# Nanobody substitutions against a Streptomyces DUF4265 protein

The target was a DUF4265 domain-containing protein from Streptomyces.

Target sequence: MESQQGATADEVVAVTPVDDGHYLVRLSPGFCRGIAAGDVIAYDERNKSARVVERGGNIAVQVFHARVPADVIESFKGNAATIGGRVDGELESLVVLTFPVRVGFPSIESLLATLPEDGVEWEYGNVFDEQGEPLTWWKDIA

Starting nanobody, numbered sequentially: EVQLVESGGGLVQAGGSLRLSCVASGINDEFMAPAWYRQPPGNERDWVATIQRPRTYYADSVKGRFTVSRDNAKNTLYLQMNSLEPEDTATYYCWDLSNDIWGQGTLVTVSS

This is the structural model for those sequences.
């Protein structure tokens, strides 16, 4: 598992230490995969890698957009909030959303389907592993 | 209510090809079945391929031989299987992440 930090990276993973070598993720990252806000991770400084110790019950969604009108993006962010999501990060062409698992994949995907197909790509940040195999951690939390 | 139906399985000789289909029905929303799995006889279900908008991913054992794709107009997910080997013999399932449902499977038998 990989995380990104640094002045030149444009992304900082916001964490709070909770034990020696363990950190609570406060905001879902835009590029680091496999984690979301609320997860407790174990970070290995030697290998610069992170492992999830405990899932925090949130789904991360990374929305990449190009040439989409700003009012469409602002409306989308507002609609995400109405179903229980929040914006955890934003760059000019990226919106990072965090949804509690209880919102449900159908509701999240219905919201995402309101975006134009042209110029928009989105990915779950923590639903698939690095190889693309589906994880199943959310089935245990319901 | 949502149902997934796989089809296209059958008996094929090693080196051959098959194209599997997974059709979703009973859904008003966009079909979001991101993964194919397979269950070899007497074994557990193994991951084969995923679509994670817009990217595709494959298990190492099938990479370069299998291609996953979708046809949104027909609400259908496809798995093109080329250069089949006897180890590919399995019941193939599609999985819809959104609704957490599985199809009933389609059997692929690859003879040597």
């Amino acid at each position: 598992m990989e995380s990104q930090q640094g002045a030149t990276a444009d992304e900082v993973v916001a964490v709070t230490p909770v034990d020696d070598g363990h950190y609570l993720v406060r905001l879902s990252p835009g590029f680091c995969r496999g984690i979301a806000a609320g997860d407790v991770i174990a970070y290995d400084e030697r290998n610069k890698s992170a492992r999830v110790v405990e899932r925090g019950g949130n789904i991360a969604v990374q929305v990449f957009h190009a040439r989409v009108p700003a009012d469409v993006i602002e409306s989308f962010k507002g609609n995400a909030a109405t179903i229980g999501g929040r914006v955890d990060g934003e760059l000019e062409s990226l919106v990072v959303l965090t949804f509690p698992v209880r919102v449900g994949f159908p509701s999240i995907e219905s919201l995402l389907a309101t975006l134009p197909e042209d110029g928009v790509e989105w990915e779950y940040g923590n639903v698939f592993d690095e190889q693309g195999e589906p994880l199943t951690w959310w089935k245990d939390i319901a | 209510e949502v149902q997934l139906v796989e089809s296209g399985g059958g008996l094929v000789q090693a080196g051959g090809s098959l194209r599997l289909s997974c059709v979703a029905s009973g859904i008003n929303d966009e079909f979001m079945a991101p993964a194919w799995y397979r269950q070899p006889p007497g074994n557990e279900r193994d991951w084969v391929a995923t679509i994670q908008r817009p990217r595709t991913y494959y298990a190492d054992s099938v990479k370069g031989r299998f291609t996953v794709s979708r046809d949104n107009a027909k609400n259908t997910l496809y798995l093109q299987m080329n250069s089949l080997e006897p180890e590919d013999t399995a019941t193939y399932y599609c999985w819809d992440l959104s609704n957490d449902i599985w199809g009933q499977g389609t059997l692929v038998t690859v003879s040597s």

Every structure and binding outcome here was predicted, and nothing was measured.

## The binder's loops at the target's Phe128 and Pro134

R55K+L97V computed as negative for binding against the starting design, the initial reference. In CDR2, Lys55 kept arginine's salt bridge to the target's Glu123. In CDR3, Leu97 had packed against the target's Phe105, Val127 and Phe128, whereas Val97 reached only Phe105. The shorter side chain may have underfilled this hydrophobic patch.

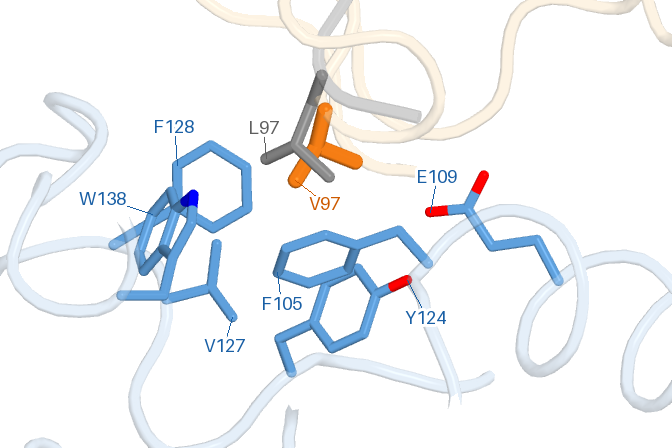
L97V near the target's Phe105, Val127 and Phe128, with the old side chain gray, the new one orange and target residues blue. In every panel, a dashed line is a polar contact in that particular model; the text follows the consensus of the predictions, so the two can differ.

By the model's reckoning, D29L+T50V was a much weaker binder than the reference. Asp29 in CDR1 had made no consistent contact, but Thr50 in CDR2 had rested on the target's Phe128 and hydrogen-bonded to its Gly132 backbone. The variant could not be placed confidently. Valine has threonine's shape without the hydroxyl, making that bond a plausible casualty.

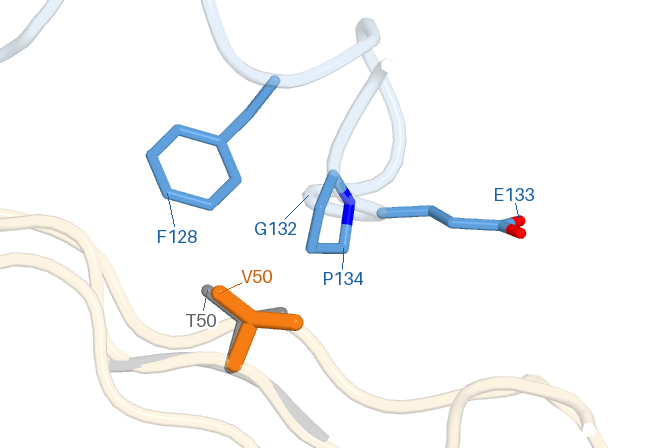
T50V laid onto the earlier pose, beside the target's Phe128 and Gly132.

With R53W+W95F, predicted affinity fell far below the reference. Arg53 in CDR2 had only grazed the target's Trp122, while Trp95 in CDR3 had lain against its Pro134. No reliable pose emerged. Proline stacks well on aromatic faces, so a smaller ring may have hurt, as may the bulk added at 53.

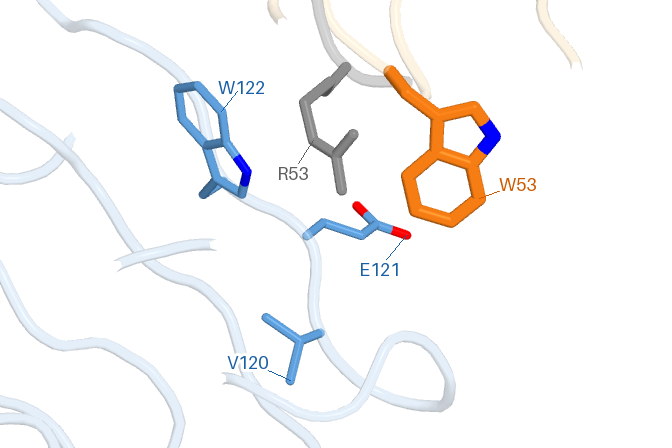
R53W beside the target's Val120, Glu121 and Trp122.

## CDR3 at the target's helices and CDR2 at its loop

S98K+N99Y was likely an improvement, and became the reference. Ser98 had hydrogen-bonded to the target's Glu109, and Asn99 had lacked a regular partner. Lys98 instead lay against Glu109 and Pro106, and Tyr99 also covered Pro106. Burying that helical proline probably helped, though the credit could not be split between the substitutions.

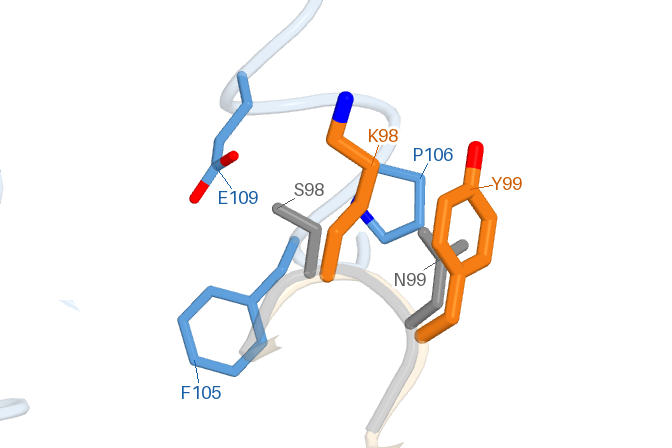
S98K+N99Y beside the target's Phe105, Pro106 and Glu109.

Adding T50I+R53A was expected to make binding much weaker. Isoleucine removed the binder's hydroxyl near the target's Gly132, and alanine removed the long side chain that had by now settled against its Trp122. The resulting pose was too uncertain to show which mattered.

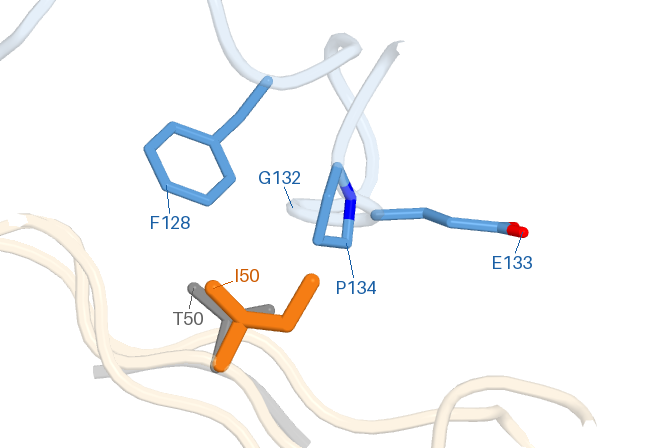
T50I laid onto the earlier pose, near the target's Phe128 and Gly132.

W95L+K98G computed as strongly negative for binding, and yielded no trustworthy pose. Leucine took away the aromatic face on the target's Pro134, and glycine left no side chain for its Pro106 and Glu109. Glycine may also have loosened CDR3.

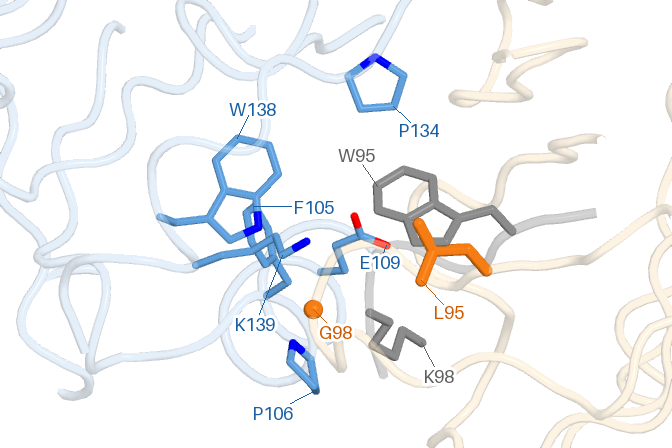
W95L+K98G with the target's Pro106, Glu109 and Pro134.

The model rated W95S+D100E a far weaker binder than the reference. Serine was presumably too small to replace Trp95 on the target's Pro134, while glutamate lengthened the CDR3 side chain that had formed a salt bridge with its Lys139. Again, the binder's position was unresolved.

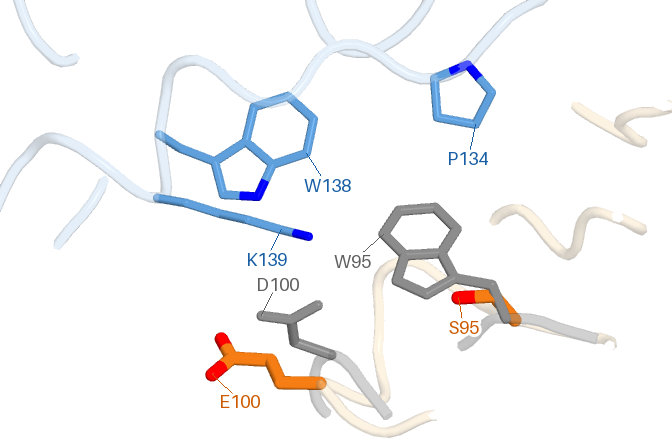
W95S+D100E laid onto the earlier pose, near the target's Pro134, Trp138 and Lys139.

For T50L+Y57F, predicted affinity was greatly diminished. Both CDR2 substitutions stripped a hydroxyl beside the same target loop, where Thr50 had bonded to Gly132 and Tyr57 had rested on Gln131 and Gly132. No dependable pose remained. A third hydrophobic replacement faring badly suggested that position 50 needed its hydrogen bond, although none was tested alone.

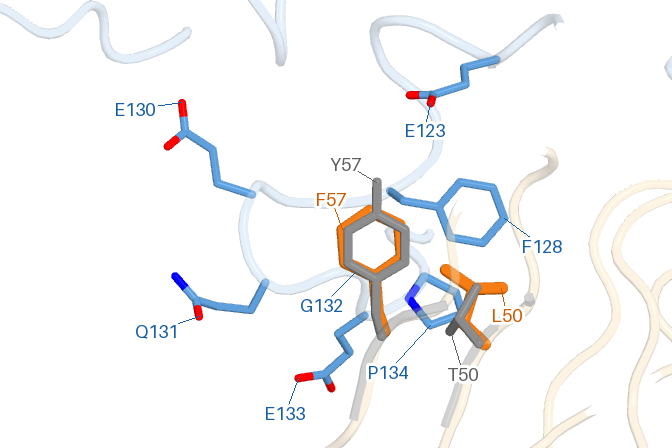
T50L+Y57F laid onto the earlier pose, beside the target's Phe128, Gln131 and Gly132.

## CDR3 at the target's Phe105 and Trp138

L97I+D100E was likely a major setback. In this reference, Leu97 sat among the target's Phe105, Tyr124, Val127 and Trp138, and Ile97 traded Trp138 for Phe128. Glu100 gave up the Lys139 salt bridge, instead meeting Phe105 and hydrogen-bonding to Trp138. The same charge on a longer side chain apparently made a poor replacement, though isoleucine may have shared the blame.

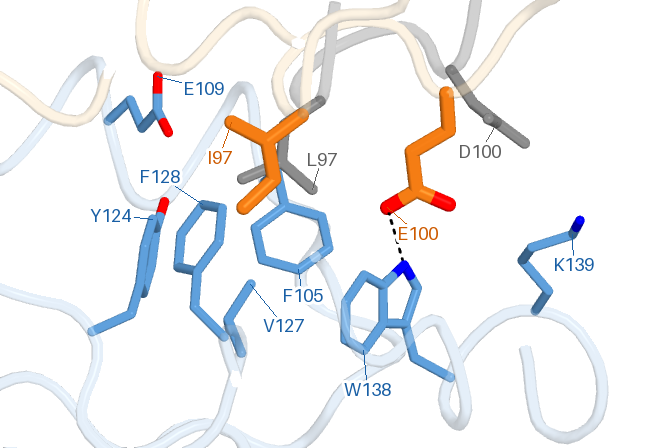
L97I+D100E among the target's Phe105, Phe128, Trp138 and Lys139.

Adding L97F+K98R was expected to leave binding about the same, so neither substitution was kept. Phe97 retained leucine's partners and added the target's Phe128. Arg98 formed a salt bridge with Glu109 and moved from Pro106 to Phe105. Elsewhere, the binder's framework Tyr37 left the target's Pro134, so gains and losses may have cancelled.

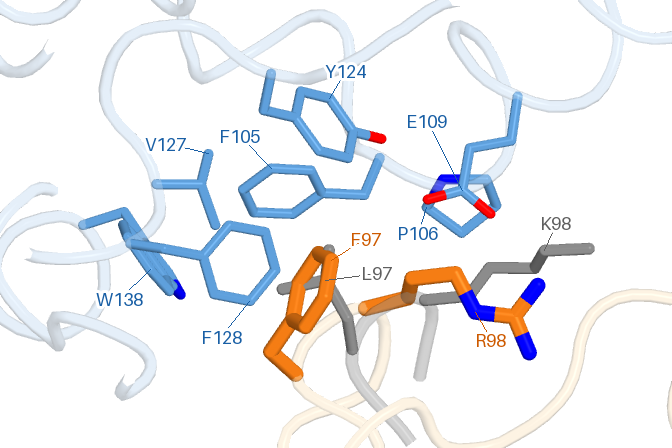
L97F+K98R with the target's Phe105, Glu109, Phe128 and Trp138.

Y57V+L97I computed as markedly negative for binding. Val57 still touched the target's Gly132 but no longer its Gln131, and Ile97 lost Tyr124 and Val127. The binder's framework Trp47 also came off the target's Pro134. Thinner packing at both sites probably contributed.

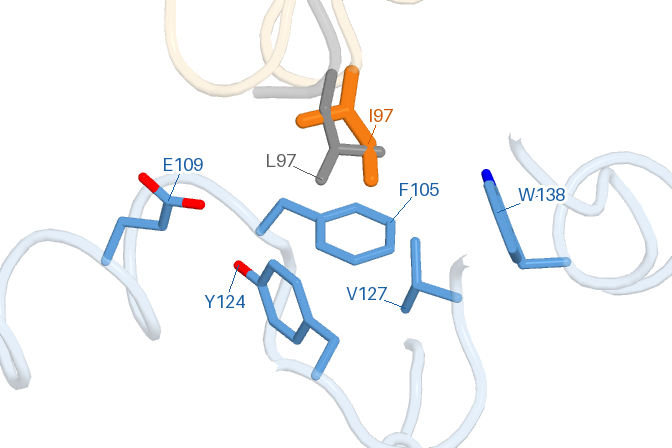
L97I near the target's Phe105, Tyr124, Val127 and Trp138.

## CDR2 at the target's Glu121–Tyr124 strand

By the model's reckoning, R55Q+K98F bound more weakly than the reference. Neutral Gln55 lost the salt bridge to the target's Glu123, and Phe98 kept Pro106 but not Glu109. The pose shifted, taking the binder's Gln52 and Pro54 off the strand and its Tyr99 off Pro106. Removing positive charges near acidic residues may have prompted the move.

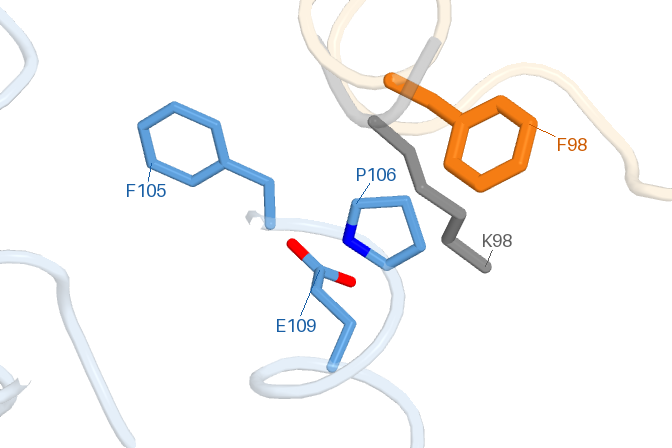
K98F beside the target's Phe105, Pro106 and Glu109.

With Q52H+K98M, predicted affinity declined. Gln52 had hydrogen-bonded to the target's Glu123, whereas His52 lay against Trp122 and Tyr124, and both touched Phe128. Met98 held Pro106 but lost Glu109. The binder's Tyr37 and Trp47 also left Pro134, so the new packing seemingly did not repay the losses.

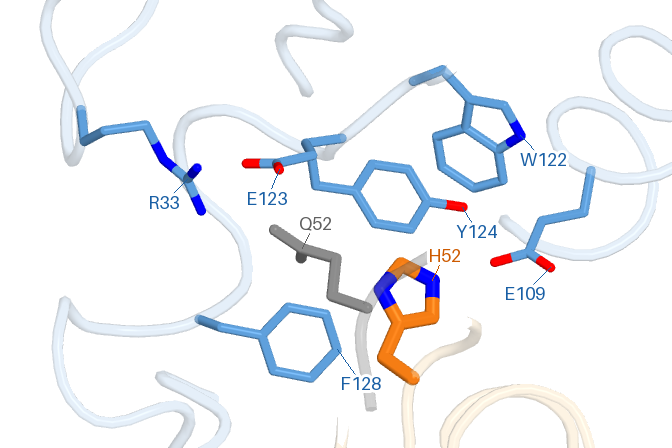
Q52H among the target's Trp122, Glu123, Tyr124 and Phe128.

T50K+L97I was likely a severe setback. Lys50 formed a salt bridge with the target's Glu123 in place of threonine's contacts with Phe128 and Gly132, and Ile97 lost Trp138. The binder shifted, pulling its Trp47 off the target's Glu133 and Pro134. The new charge pair appeared to come at the expense of the overall fit.

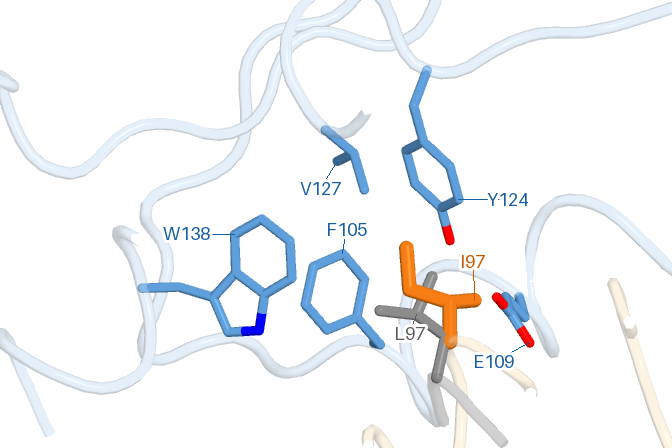
L97I beside the target's Phe105, Tyr124, Val127 and Trp138.

## CDR1 and the neighbouring loops

Adding A33S+K98A was expected to make binding tighter, and this design became the reference. The binder's Ala33 had made no lasting contact, while Ser33 brushed the target's Glu109, Trp122, Tyr124 and Phe128. Ala98 kept Pro106 and let go of Glu109. Such light contacts did not fully explain the gain, but a positive charge at 98 was evidently dispensable.

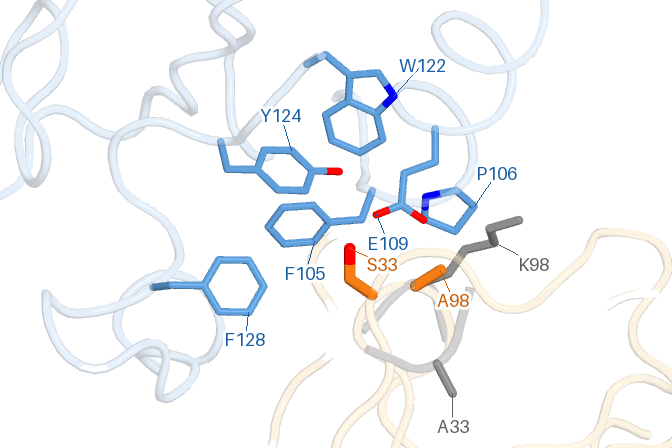
A33S+K98A with the target's Pro106, Glu109, Tyr124 and Phe128.

Y57W+D100G computed as heavily negative for binding. Trp57 met the same target residues as tyrosine, Gln131 and Gly132, whereas Gly100 lost the Lys139 salt bridge and gained nothing. That bridge was the more obvious suspect, although the larger ring could not be cleared.

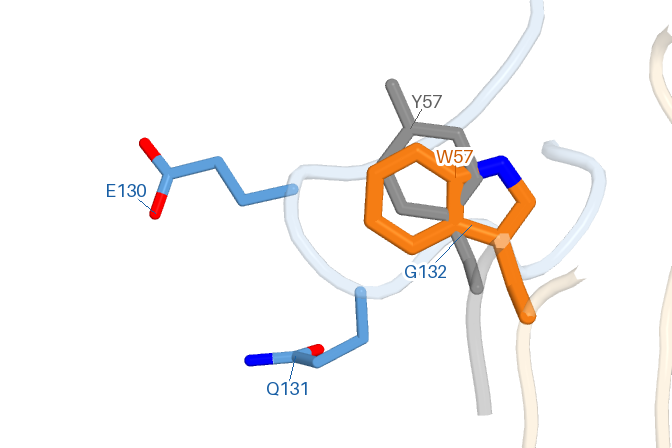
Y57W beside the target's Glu130, Gln131 and Gly132.

The model judged Q52M+L97I a weaker binder than the reference. Met52 added the target's Trp122 and Glu123 to its contact with Phe128, while Ile97 exchanged Tyr124 for Phe128. The binder's Met32 also lost Trp122. The contacts gave no clear cause, but every design with isoleucine at 97 had done worse, hinting that branching near the backbone fitted poorly.

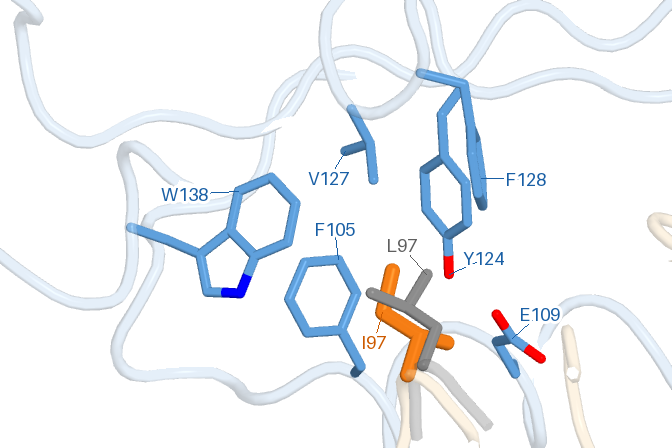
L97I among the target's Phe105, Tyr124, Phe128 and Trp138.

With E30P+S33T, predicted affinity improved, and both substitutions were kept. Pro30 made no steady contact, but removed an acid that had sat near the target's Glu117. Thr33 turned serine's glancing contacts into a hydrogen bond with Glu109 and packing against Tyr124 and Phe128. Reduced repulsion and a better-filled site could each have helped.

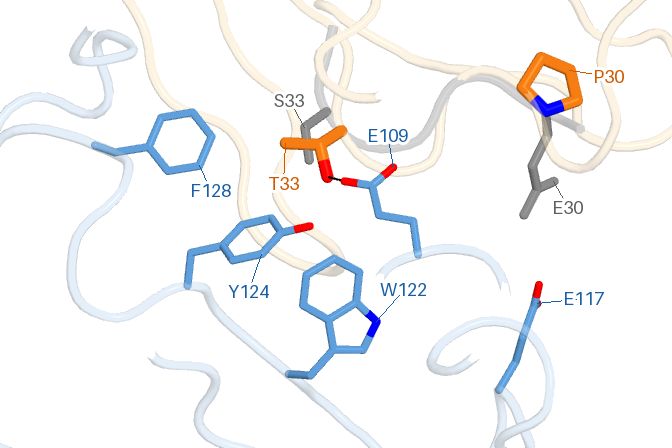
E30P+S33T with the target's Glu109, Glu117, Tyr124 and Phe128.

## The whole interface

The best design carried E30P+A33T+S98A+N99Y relative to the start. It was predicted to bind far better, with a confidently modelled interface.

Final sequence: EVQLVESGGGLVQAGGSLRLSCVASGINDPFMTPAWYRQPPGNERDWVATIQRPRTYYADSVKGRFTVSRDNAKNTLYLQMNSLEPEDTATYYCWDLAYDIWGQGTLVTVSS

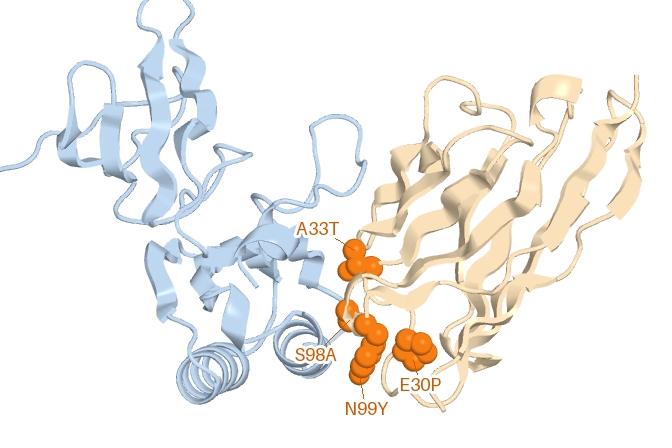
The final complex, with the target pale blue, the binder pale orange and side chains that differ from the start as orange spheres.

Since substitutions came in pairs, preferences at single positions remained inferences. The predictions favored hydrophobic cover for the target's Phe105, Tyr124, Val127 and Trp138, supplied by the binder's Leu97, with phenylalanine apparently tolerated. They also favored aromatic rings on the target's prolines: Tyr37, Trp47 and Trp95 on Pro134, and Tyr99, helped by a small Ala98, on Pro106.

The favored polar partners were short: the binder's Thr33 for the target's Glu109, Thr50 for the Gly132 backbone and Asp100 for Lys139. Both threonines also packed against Phe128. In CDR2, Gln52 beside the target's Glu123 and Tyr57 over Gln131 and Gly132 were never bettered.

The predictions argued against hydrophobic residues or lysine at binder position 50, smaller side chains at 95, valine or isoleucine at 97, glutamate or glycine at 100, and possibly an acid at 30. Extra salt bridges brought no predicted gain in the designs that formed them, so close fit appeared to matter more than added charge.